# Nanobody replacements against a Micrarchaeota DUF211 protein

The starting design is a 119-residue nanobody that sits with all three CDR loops against a DUF211 domain-containing protein from a Micrarchaeota archaeon.

Target: MTTIRRLVLDVMIPLNVPSSELALKLSKLTGVDGVDLLVTEVEHRIEKAKITMEGENINLDAVRTLLDKTGASLQGVDRITCGKRVVG

Starting nanobody: QVQLQESGGGLVQSGGSLRLSCAASRNISSLFWLGWYRQAPGNQRELVASITNRGVTNYVDSVKGRFTISRDIAENTVYLQMNSLNPEDTAVYYCKGERLGRGGLLEYWGKGTQVTVSS

Predicted structure:
């Protein structure tokens, strides 16, 4: 079964939402093994960040839902890496 | 699309109080920042008070101790309690909300409510 293994996201985050809290919540989603969040810019009560996610089966809809619940916004997807999940 | 509607303005004597309401058409928690602005004739619109979706408030110096911003999530409403009013507070008061969407920052403005403070 081909699954999403890596995502690189452009995200805007309200400044009053801790980026560490968002990164931790994303890392706890089913199918996610790790999250790296890099703040690239701060402007007008928001932070722009590049979020790299890796895992066995990343559910992009679950990612979008979590971002919406926190008040963050997915601005674009810079990278999607897919592959077959072959398990011995 | 969020729609904001102010109410509670009117004529009041100096020293009096008013409570303004700003009702939102959808869940107010999606607005990470809400603010009350005011505009007197011939002046630019100025921020008076603000509140975040986490409850952090800020005020300009001229209203500190007299005005209180608050929110009621269940009613999708933000309030501005204005005490010890003076004629310099006379203005049209506007509610502004901010959220993030696909295109970046989205700003929503109400139509305004007139506050007139007589001497």
């Amino acid at each position: 079964m081909t699954t999403i293994r890596r995502l690189v996201l452009d995200v805007m985050i309200p400044l009053n939402v801790p980026s560490s809290e968002l990164a931790l919540k994303l890392s706890k989603l089913t199918g996610v093994d790790g999250v790296d969040l890099l703040v690239t810019e701060v402007e007008h009560r928001i932070e722009k960040a590049k979020i790299t996610m890796e895992g066995e089966n990343i559910n992009l809809d679950a990612v979008r839902t979590l971002l919406d619940k926190t008040g963050a916004s997915l601005q674009g997807v810079d990278r999607i890496t897919c592959g077959k999940r072959v398990v011995g | 699309q969020v729609q904001l509607q102010e109410s509670g303005g009117g004529l009041v004597q100096s020293g009096g109080s008013l409570r303004l309401s700003c009702a939102a058409s959808r869940n107010i928690s999606s607005l990470f920042w809400l603010g009350w602005y005011r505009q007197a004739p011939g002046n630019q619109r100025e921020l008076v008070a603000s509140i975040t979706n986490r409850g952090v408030t800020n005020y300009v110096d001229s209203v500190k101790g007299r005005f209180t911003i608050s929110r009621d999530i269940a009613e999708n409403t933000v309030y501005l309690q204005m005490n010890s009013l003076n004629p310099e507070d006379t203005a049209v008061y506007y509610c502004k909300g901010e959220r993030l969407g696909r295109g970046g920052l989205l700003e929503y403005w109400g139509k305004g409510t007139q506050v007139t403070v007589s001497s």

All structures here are computed, so every effect on binding is a prediction rather than a measurement. Numbering runs sequentially along each chain, without an antibody scheme.

In CDR1, F32 rests on target P14 and W33 on target R45. In CDR2, T52, N53 and R54 hydrogen-bond to target N16, and R54 forms a salt bridge with target E21. In CDR3, E98 hydrogen-bonds to target H44 and pairs with target R45, which also lies near the like-charged binder K96. Binder L100 sits against target M12, I13, P14 and I46, and the binder G101 backbone hydrogen-bonds to target S73 and Q75.

Each variant is made from the parent, meaning the best nanobody so far.

## V to S at position 56, L to I at position 100

Binder V56 has no stable target contact, while L100 lies on the hydrophobic patch around target M12. Relative to the parent, predicted binding improves, and both replacements carry forward.

S56 stays free, while I100 keeps leucine's contacts and adds target S73, which loses its bond to binder G101. Binder F32 gains target R45, binder R54 gains target V17, and binder N53 bonds to the target T70 backbone. Isoleucine's branching may suit the patch better, though neither replacement is tested alone.

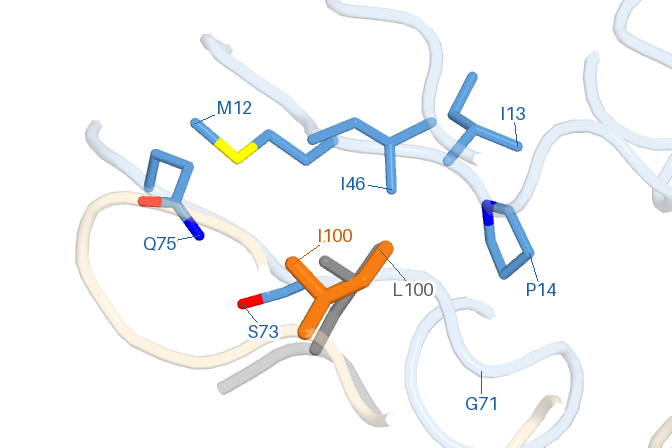
L to I at position 100 beside target M12, I13, P14, I46 and S73, with the old side chain gray, the new one orange and target residues blue. Only one of the repeated predictions is pictured each time, with dashes for its possible hydrogen bonds; the discussion ignores those that don't recur across predictions.

## N to H at position 53, K to W at position 96, G to N at position 101

Binder N53 bonds to target N16 and T70, binder K96 lies near target R45, and the binder G101 backbone bonds to target Q75. This combination is flagged as probably far looser than the parent in the model.

No reliable pose emerges. A bulky tryptophan or the loss of a flexible glycine could disturb CDR3.

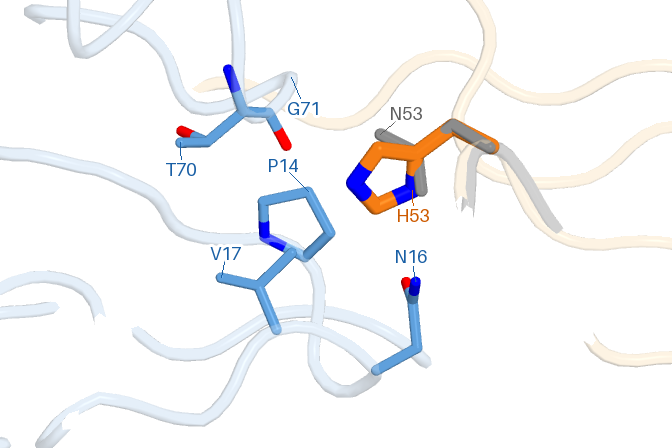
N to H at position 53, laid onto the parent's pose near target P14, N16 and T70.

## I to L at position 100, E to D at position 107

Binder I100 covers the hydrophobic patch and target S73, while binder E107 has no lasting contact. In this variant, predicted recognition of the target is far poorer than in the parent.

Its placement is uncertain. Both replacements are conservative, and the starting design accommodates leucine, so the contacts do not explain the size of the loss.

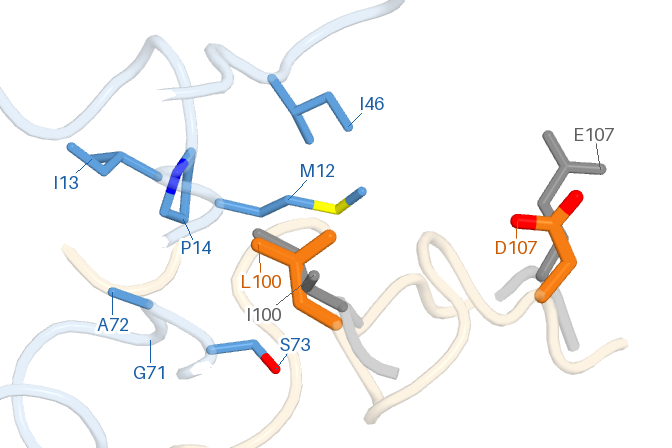
I to L at position 100 and E to D at position 107, with target M12, P14 and I46.

## F to Y at position 32, G to I at position 101

Binder F32 touches target P14 and R45, and binder G101 makes a backbone bond to target Q75. Here the two replacements sharply lower predicted binding.

The model finds no convincing arrangement. The added hydroxyl may be hard to bury, or isoleucine may restrict the CDR3 backbone.

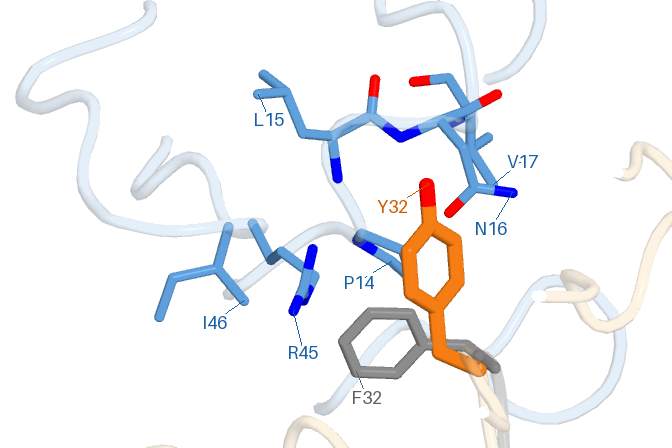
F to Y at position 32, overlaid on the parent's pose beside target P14, R45 and I46.

## R to V at position 54, I to M at position 100

Binder R54 touches target N16 and V17 and pairs with target E21, close to the positive target K25. Binder I100 occupies the hydrophobic patch. Under these replacements, the interface is expected to become much weaker.

The pose is unresolved. Valine cannot keep the salt bridge, and flexible methionine may fit the patch less snugly.

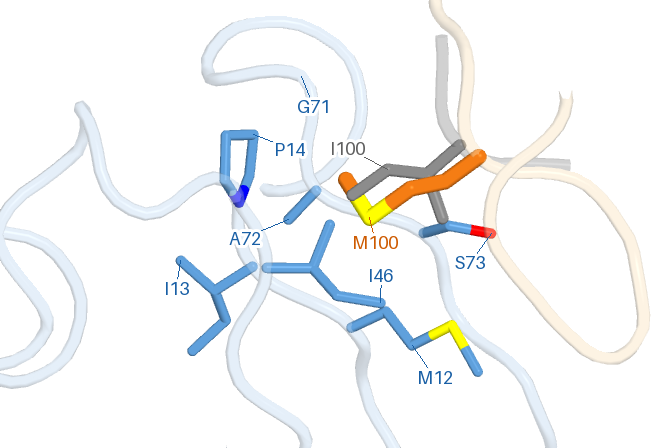
I to M at position 100, with target M12, I13, P14 and I46.

## N to H at position 53

Binder N53 hydrogen-bonds to target N16 and the target T70 backbone. With histidine there, predicted binding persists about unchanged, and the parent stays.

H53 keeps the backbone bond and leans on target P14. Binder T52 picks up a bond to target N16, while binder R54 leaves target V17. These exchanges appear to balance, which suggests that the earlier triple variant suffers from its changes at 96 or 101.

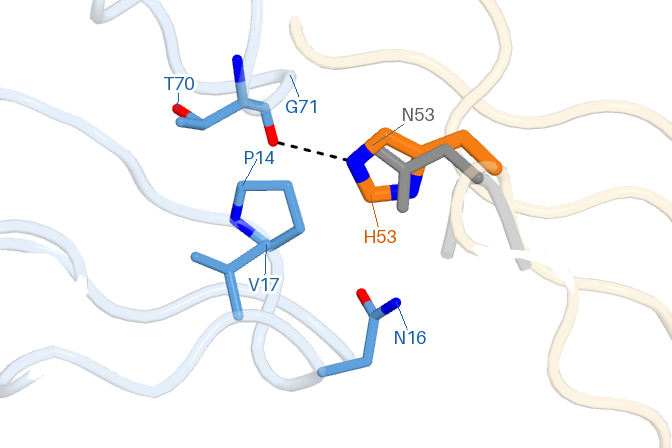
N to H at position 53, with target P14, N16 and T70.

## S to I at position 56, I to Y at position 100

Binder S56 has no steady partner, whereas I100 touches target M12, I13, P14, I46 and S73. The prediction flags this pair as probably much looser than the parent.

No dependable pose results. Tyrosine may be too large for the space at 100, although position 56 could contribute.

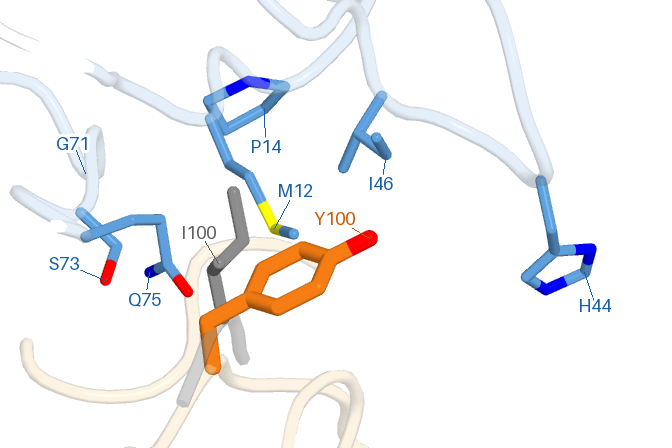
I to Y at position 100, with target M12, P14, H44 and I46.

## T to W at position 52

Binder T52 rests against target N16. In the tryptophan variant, predicted recognition is improved over the parent, and W52 carries forward.

The indole spans target L15, N16 and R45. Binder F32 also gains target I46, while binder R54 loses target V17. The large ring probably helps by bridging two target loops that threonine is too short to connect.

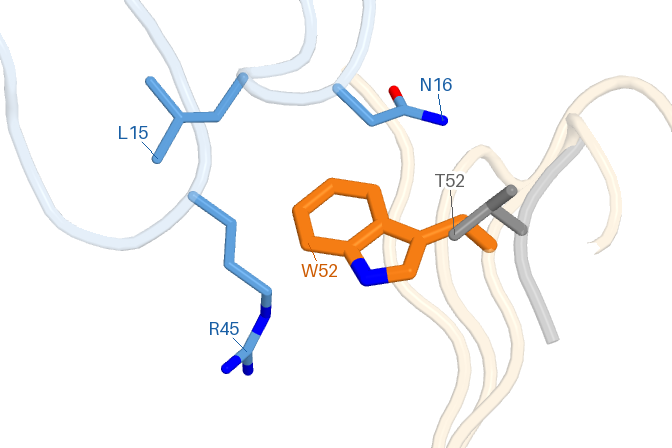
T to W at position 52, with target L15, N16 and R45.

## W to Y at position 52

Binder W52 lies across target L15, N16 and R45. Here tyrosine greatly lowers computed binding.

Y52 keeps target N16 and R45 but misses L15, and binder N53 loses both hydrogen bonds. An aromatic ring alone seems insufficient: the broader indole may both cover this surface and keep its neighbor in place.

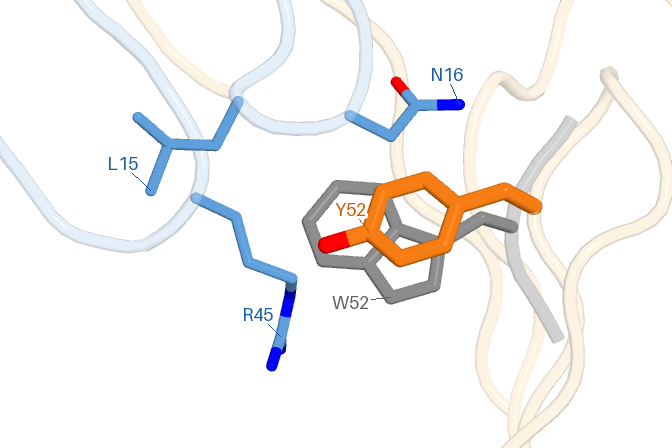
W to Y at position 52, with target L15, N16 and R45.

## N to H at position 53, S to D at position 56, L to V at position 105

Binder N53 bonds to target N16 and T70, binder S56 is free, and binder L105 touches target H44. Under these replacements, the interface is predicted to become stronger, and all three carry forward.

H53 meets target P14 and keeps the target T70 backbone bond, D56 grazes target N16, and V105 touches target H44 and I46. Binder E107 gains a hydrogen bond to target H44, binder R54 regains target V17, and binder I100 loses target I13. Histidine alone is neutral in an earlier parent, so the gain may come from the other replacements or from the combination.

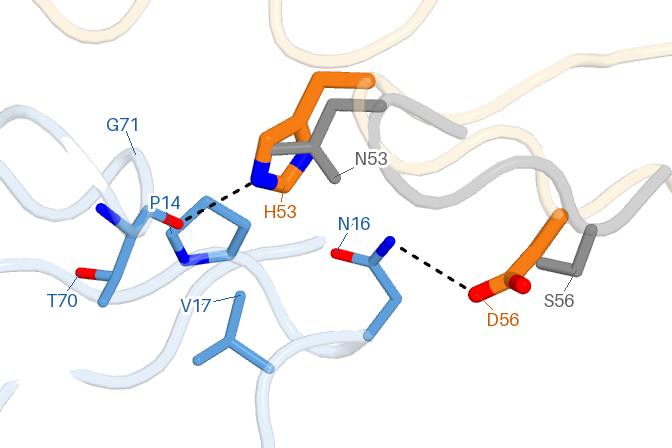
N to H at position 53 and S to D at position 56, with target P14, N16 and T70.

## W to L at position 52, I to L at position 100

Binder W52 covers target P14, L15, N16 and R45, and binder I100 covers target M12, P14, I46 and S73. With leucine at both, predicted binding deteriorates severely relative to the parent.

The model cannot place the variant reliably. Leucine probably lacks the indole's reach, and the altered branching at 100 may add to the loss.

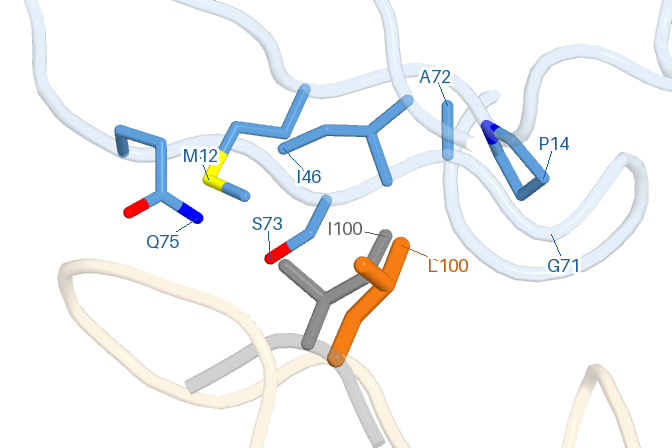
I to L at position 100, with target M12, P14, I46 and S73.

## I to L at position 100, G to I at position 103, E to Q at position 107

Binder I100 sits on the hydrophobic patch, the binder G103 backbone bonds to target Q75, and binder E107 bonds to target H44. This set is flagged as probably far looser than the parent in the prediction.

Its pose is uncertain. Packing, flexibility and charge all change within CDR3, and any could be responsible.

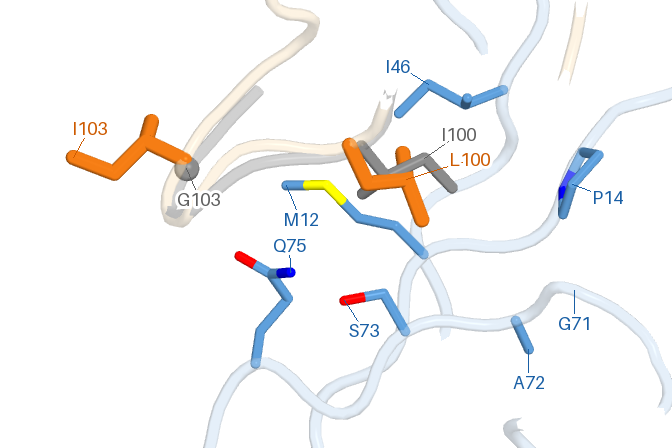
I to L at position 100 and G to I at position 103, laid onto the parent's pose near target M12, I46 and Q75.

## F to G at position 32

Binder F32 sits among target P14, R45 and I46. In the glycine variant, modeled recognition is much poorer than in the parent.

No trustworthy pose remains. Removing the ring probably leaves a gap between the partners and may also loosen CDR1.

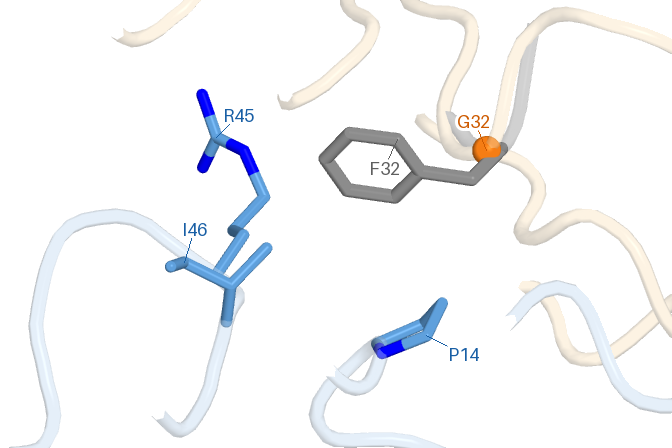
F to G at position 32, overlaid on the parent's pose with target P14, R45 and I46.

## R to Y at position 54

Binder R54 touches target V17 and pairs with target E21, near target K25. Here tyrosine lowers predicted binding.

Y54 instead rests on target T70 and bonds to the target K69 backbone. Binder H53 loses target P14 and T70, and binder V105 loses target H44. The new contacts apparently do not repay these losses and the missing salt bridge.

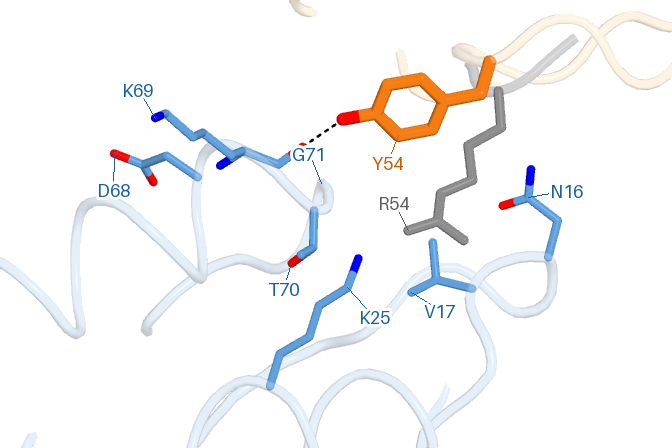
R to Y at position 54, with target V17, K25, K69 and T70.

## F to Y at position 32, R to K at position 54, I to V at position 100

Binder F32 and I100 both touch target P14 and I46, while binder R54 pairs with target E21. Under these replacements, the interface is expected to become far weaker.

The model settles on no clear pose. Each replacement is conservative, so exact shape may matter at one or more of these positions.

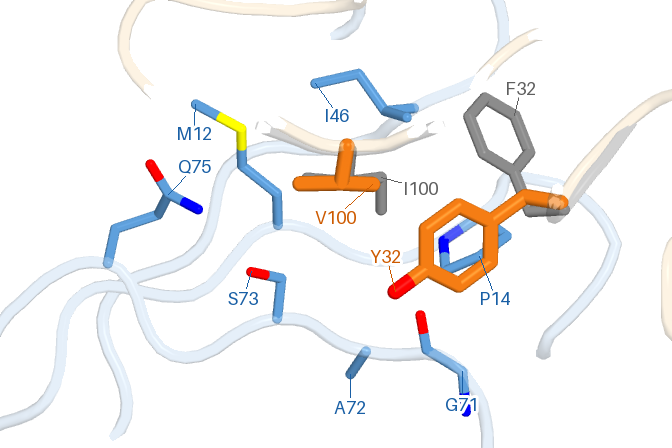
I to V at position 100 and F to Y at position 32, laid onto the parent's pose near target M12, P14 and I46.

## W to E at position 52, D to H at position 56, G to L at position 103

Binder W52 bridges two target loops, binder D56 brushes target N16, and binder G103 bonds to target Q75. Relative to the parent, computed binding deteriorates steeply.

The placement is unreliable. Losing the indole surface is a plausible cause, though the other replacements may share in it.

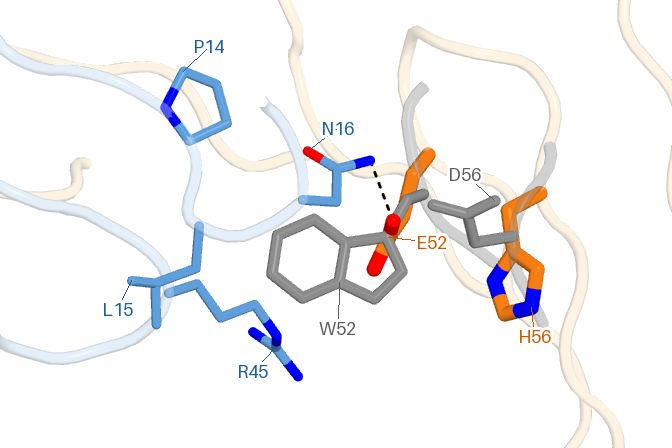
W to E at position 52 and D to H at position 56, with target P14, L15, N16 and R45.

## F to Y at position 32, G to N at position 103, G to H at position 104

Binder F32 touches target P14, R45 and I46. Binder G103 bonds to target Q75, and binder G104 skims target M12 and Q75. The model flags this variant as probably much looser than the parent.

Y32 keeps the same partners, the N103 backbone bonds to target K48 and Q75, and H104 grazes target M12. Binder H53 and E98 gain packing against target G71 and H44, respectively. These contacts do not explain the loss, which might reflect hydroxyl burial or loop strain.

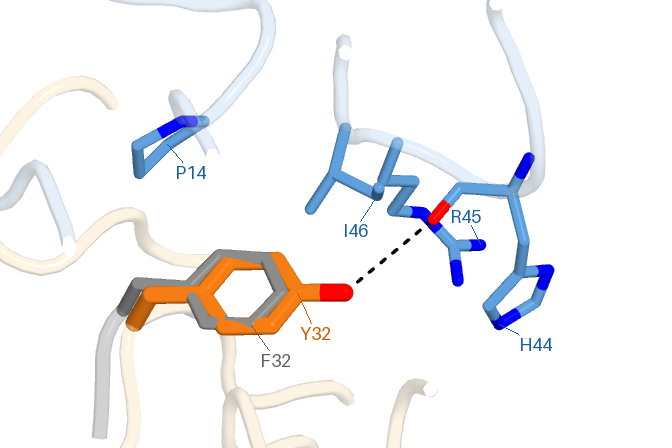
F to Y at position 32, with target P14, H44, R45 and I46.

## W to Y at position 33

Binder W33 lies against target R45. In the tyrosine variant, predicted recognition is far poorer than in the parent.

Y33 still touches target R45, but binder H53 trades target P14 and T70 for target K69 and G71, and binder V105 loses target H44. The larger ring may therefore help to position the neighboring loops.

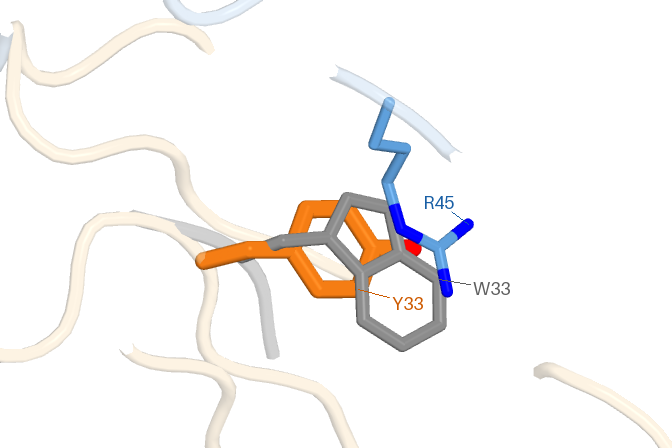
W to Y at position 33, with target R45.

## The final design

Best nanobody overall: QVQLQESGGGLVQSGGSLRLSCAASRNISSLFWLGWYRQAPGNQRELVASIWHRGDTNYVDSVKGRFTISRDIAENTVYLQMNSLNPEDTAVYYCKGERIGRGGVLEYWGKGTQVTVSS

It carries T to W at position 52, N to H at position 53, V to D at position 56 (by way of serine), L to I at position 100 and L to V at position 105. Its predicted binding is far better than that of the starting design, and its interface is modeled with confidence.

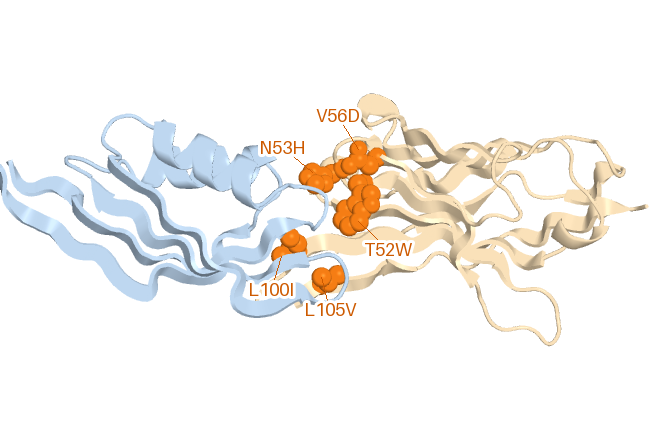
The final complex, with the target pale blue, the binder pale orange and side chains that differ from the start as orange spheres.

## What this target wants from a binder

The predictions favor closely fitted nonpolar side chains around target P14, R45 and I46. Binder F32, W33 and W52 have the clearest support, since glycine at 32 or tyrosine at 33 or 52 is very costly on its own. Isoleucine is favored at binder position 100 and valine fits at 105, although both are judged only in combinations.

Around this core, the predictions favor arginine at binder position 54, facing target E21, and accept asparagine or histidine at 53 to bond with the target T70 backbone. The best model also places binder E98 against target H44 and R45, binder E107 against target H44, and the backbones of binder G101 and G103 against target Q75, though none of these is tested alone.

The predictions argue against shrinking the aromatic residues or giving up the salt bridge at 54. Every variant that puts tyrosine at 32, moves away from I100 or replaces a glycine at 101, 103 or 104 also fares far worse, always alongside other replacements. Neither a conservative replacement nor extra contacts guarantee that predicted binding holds.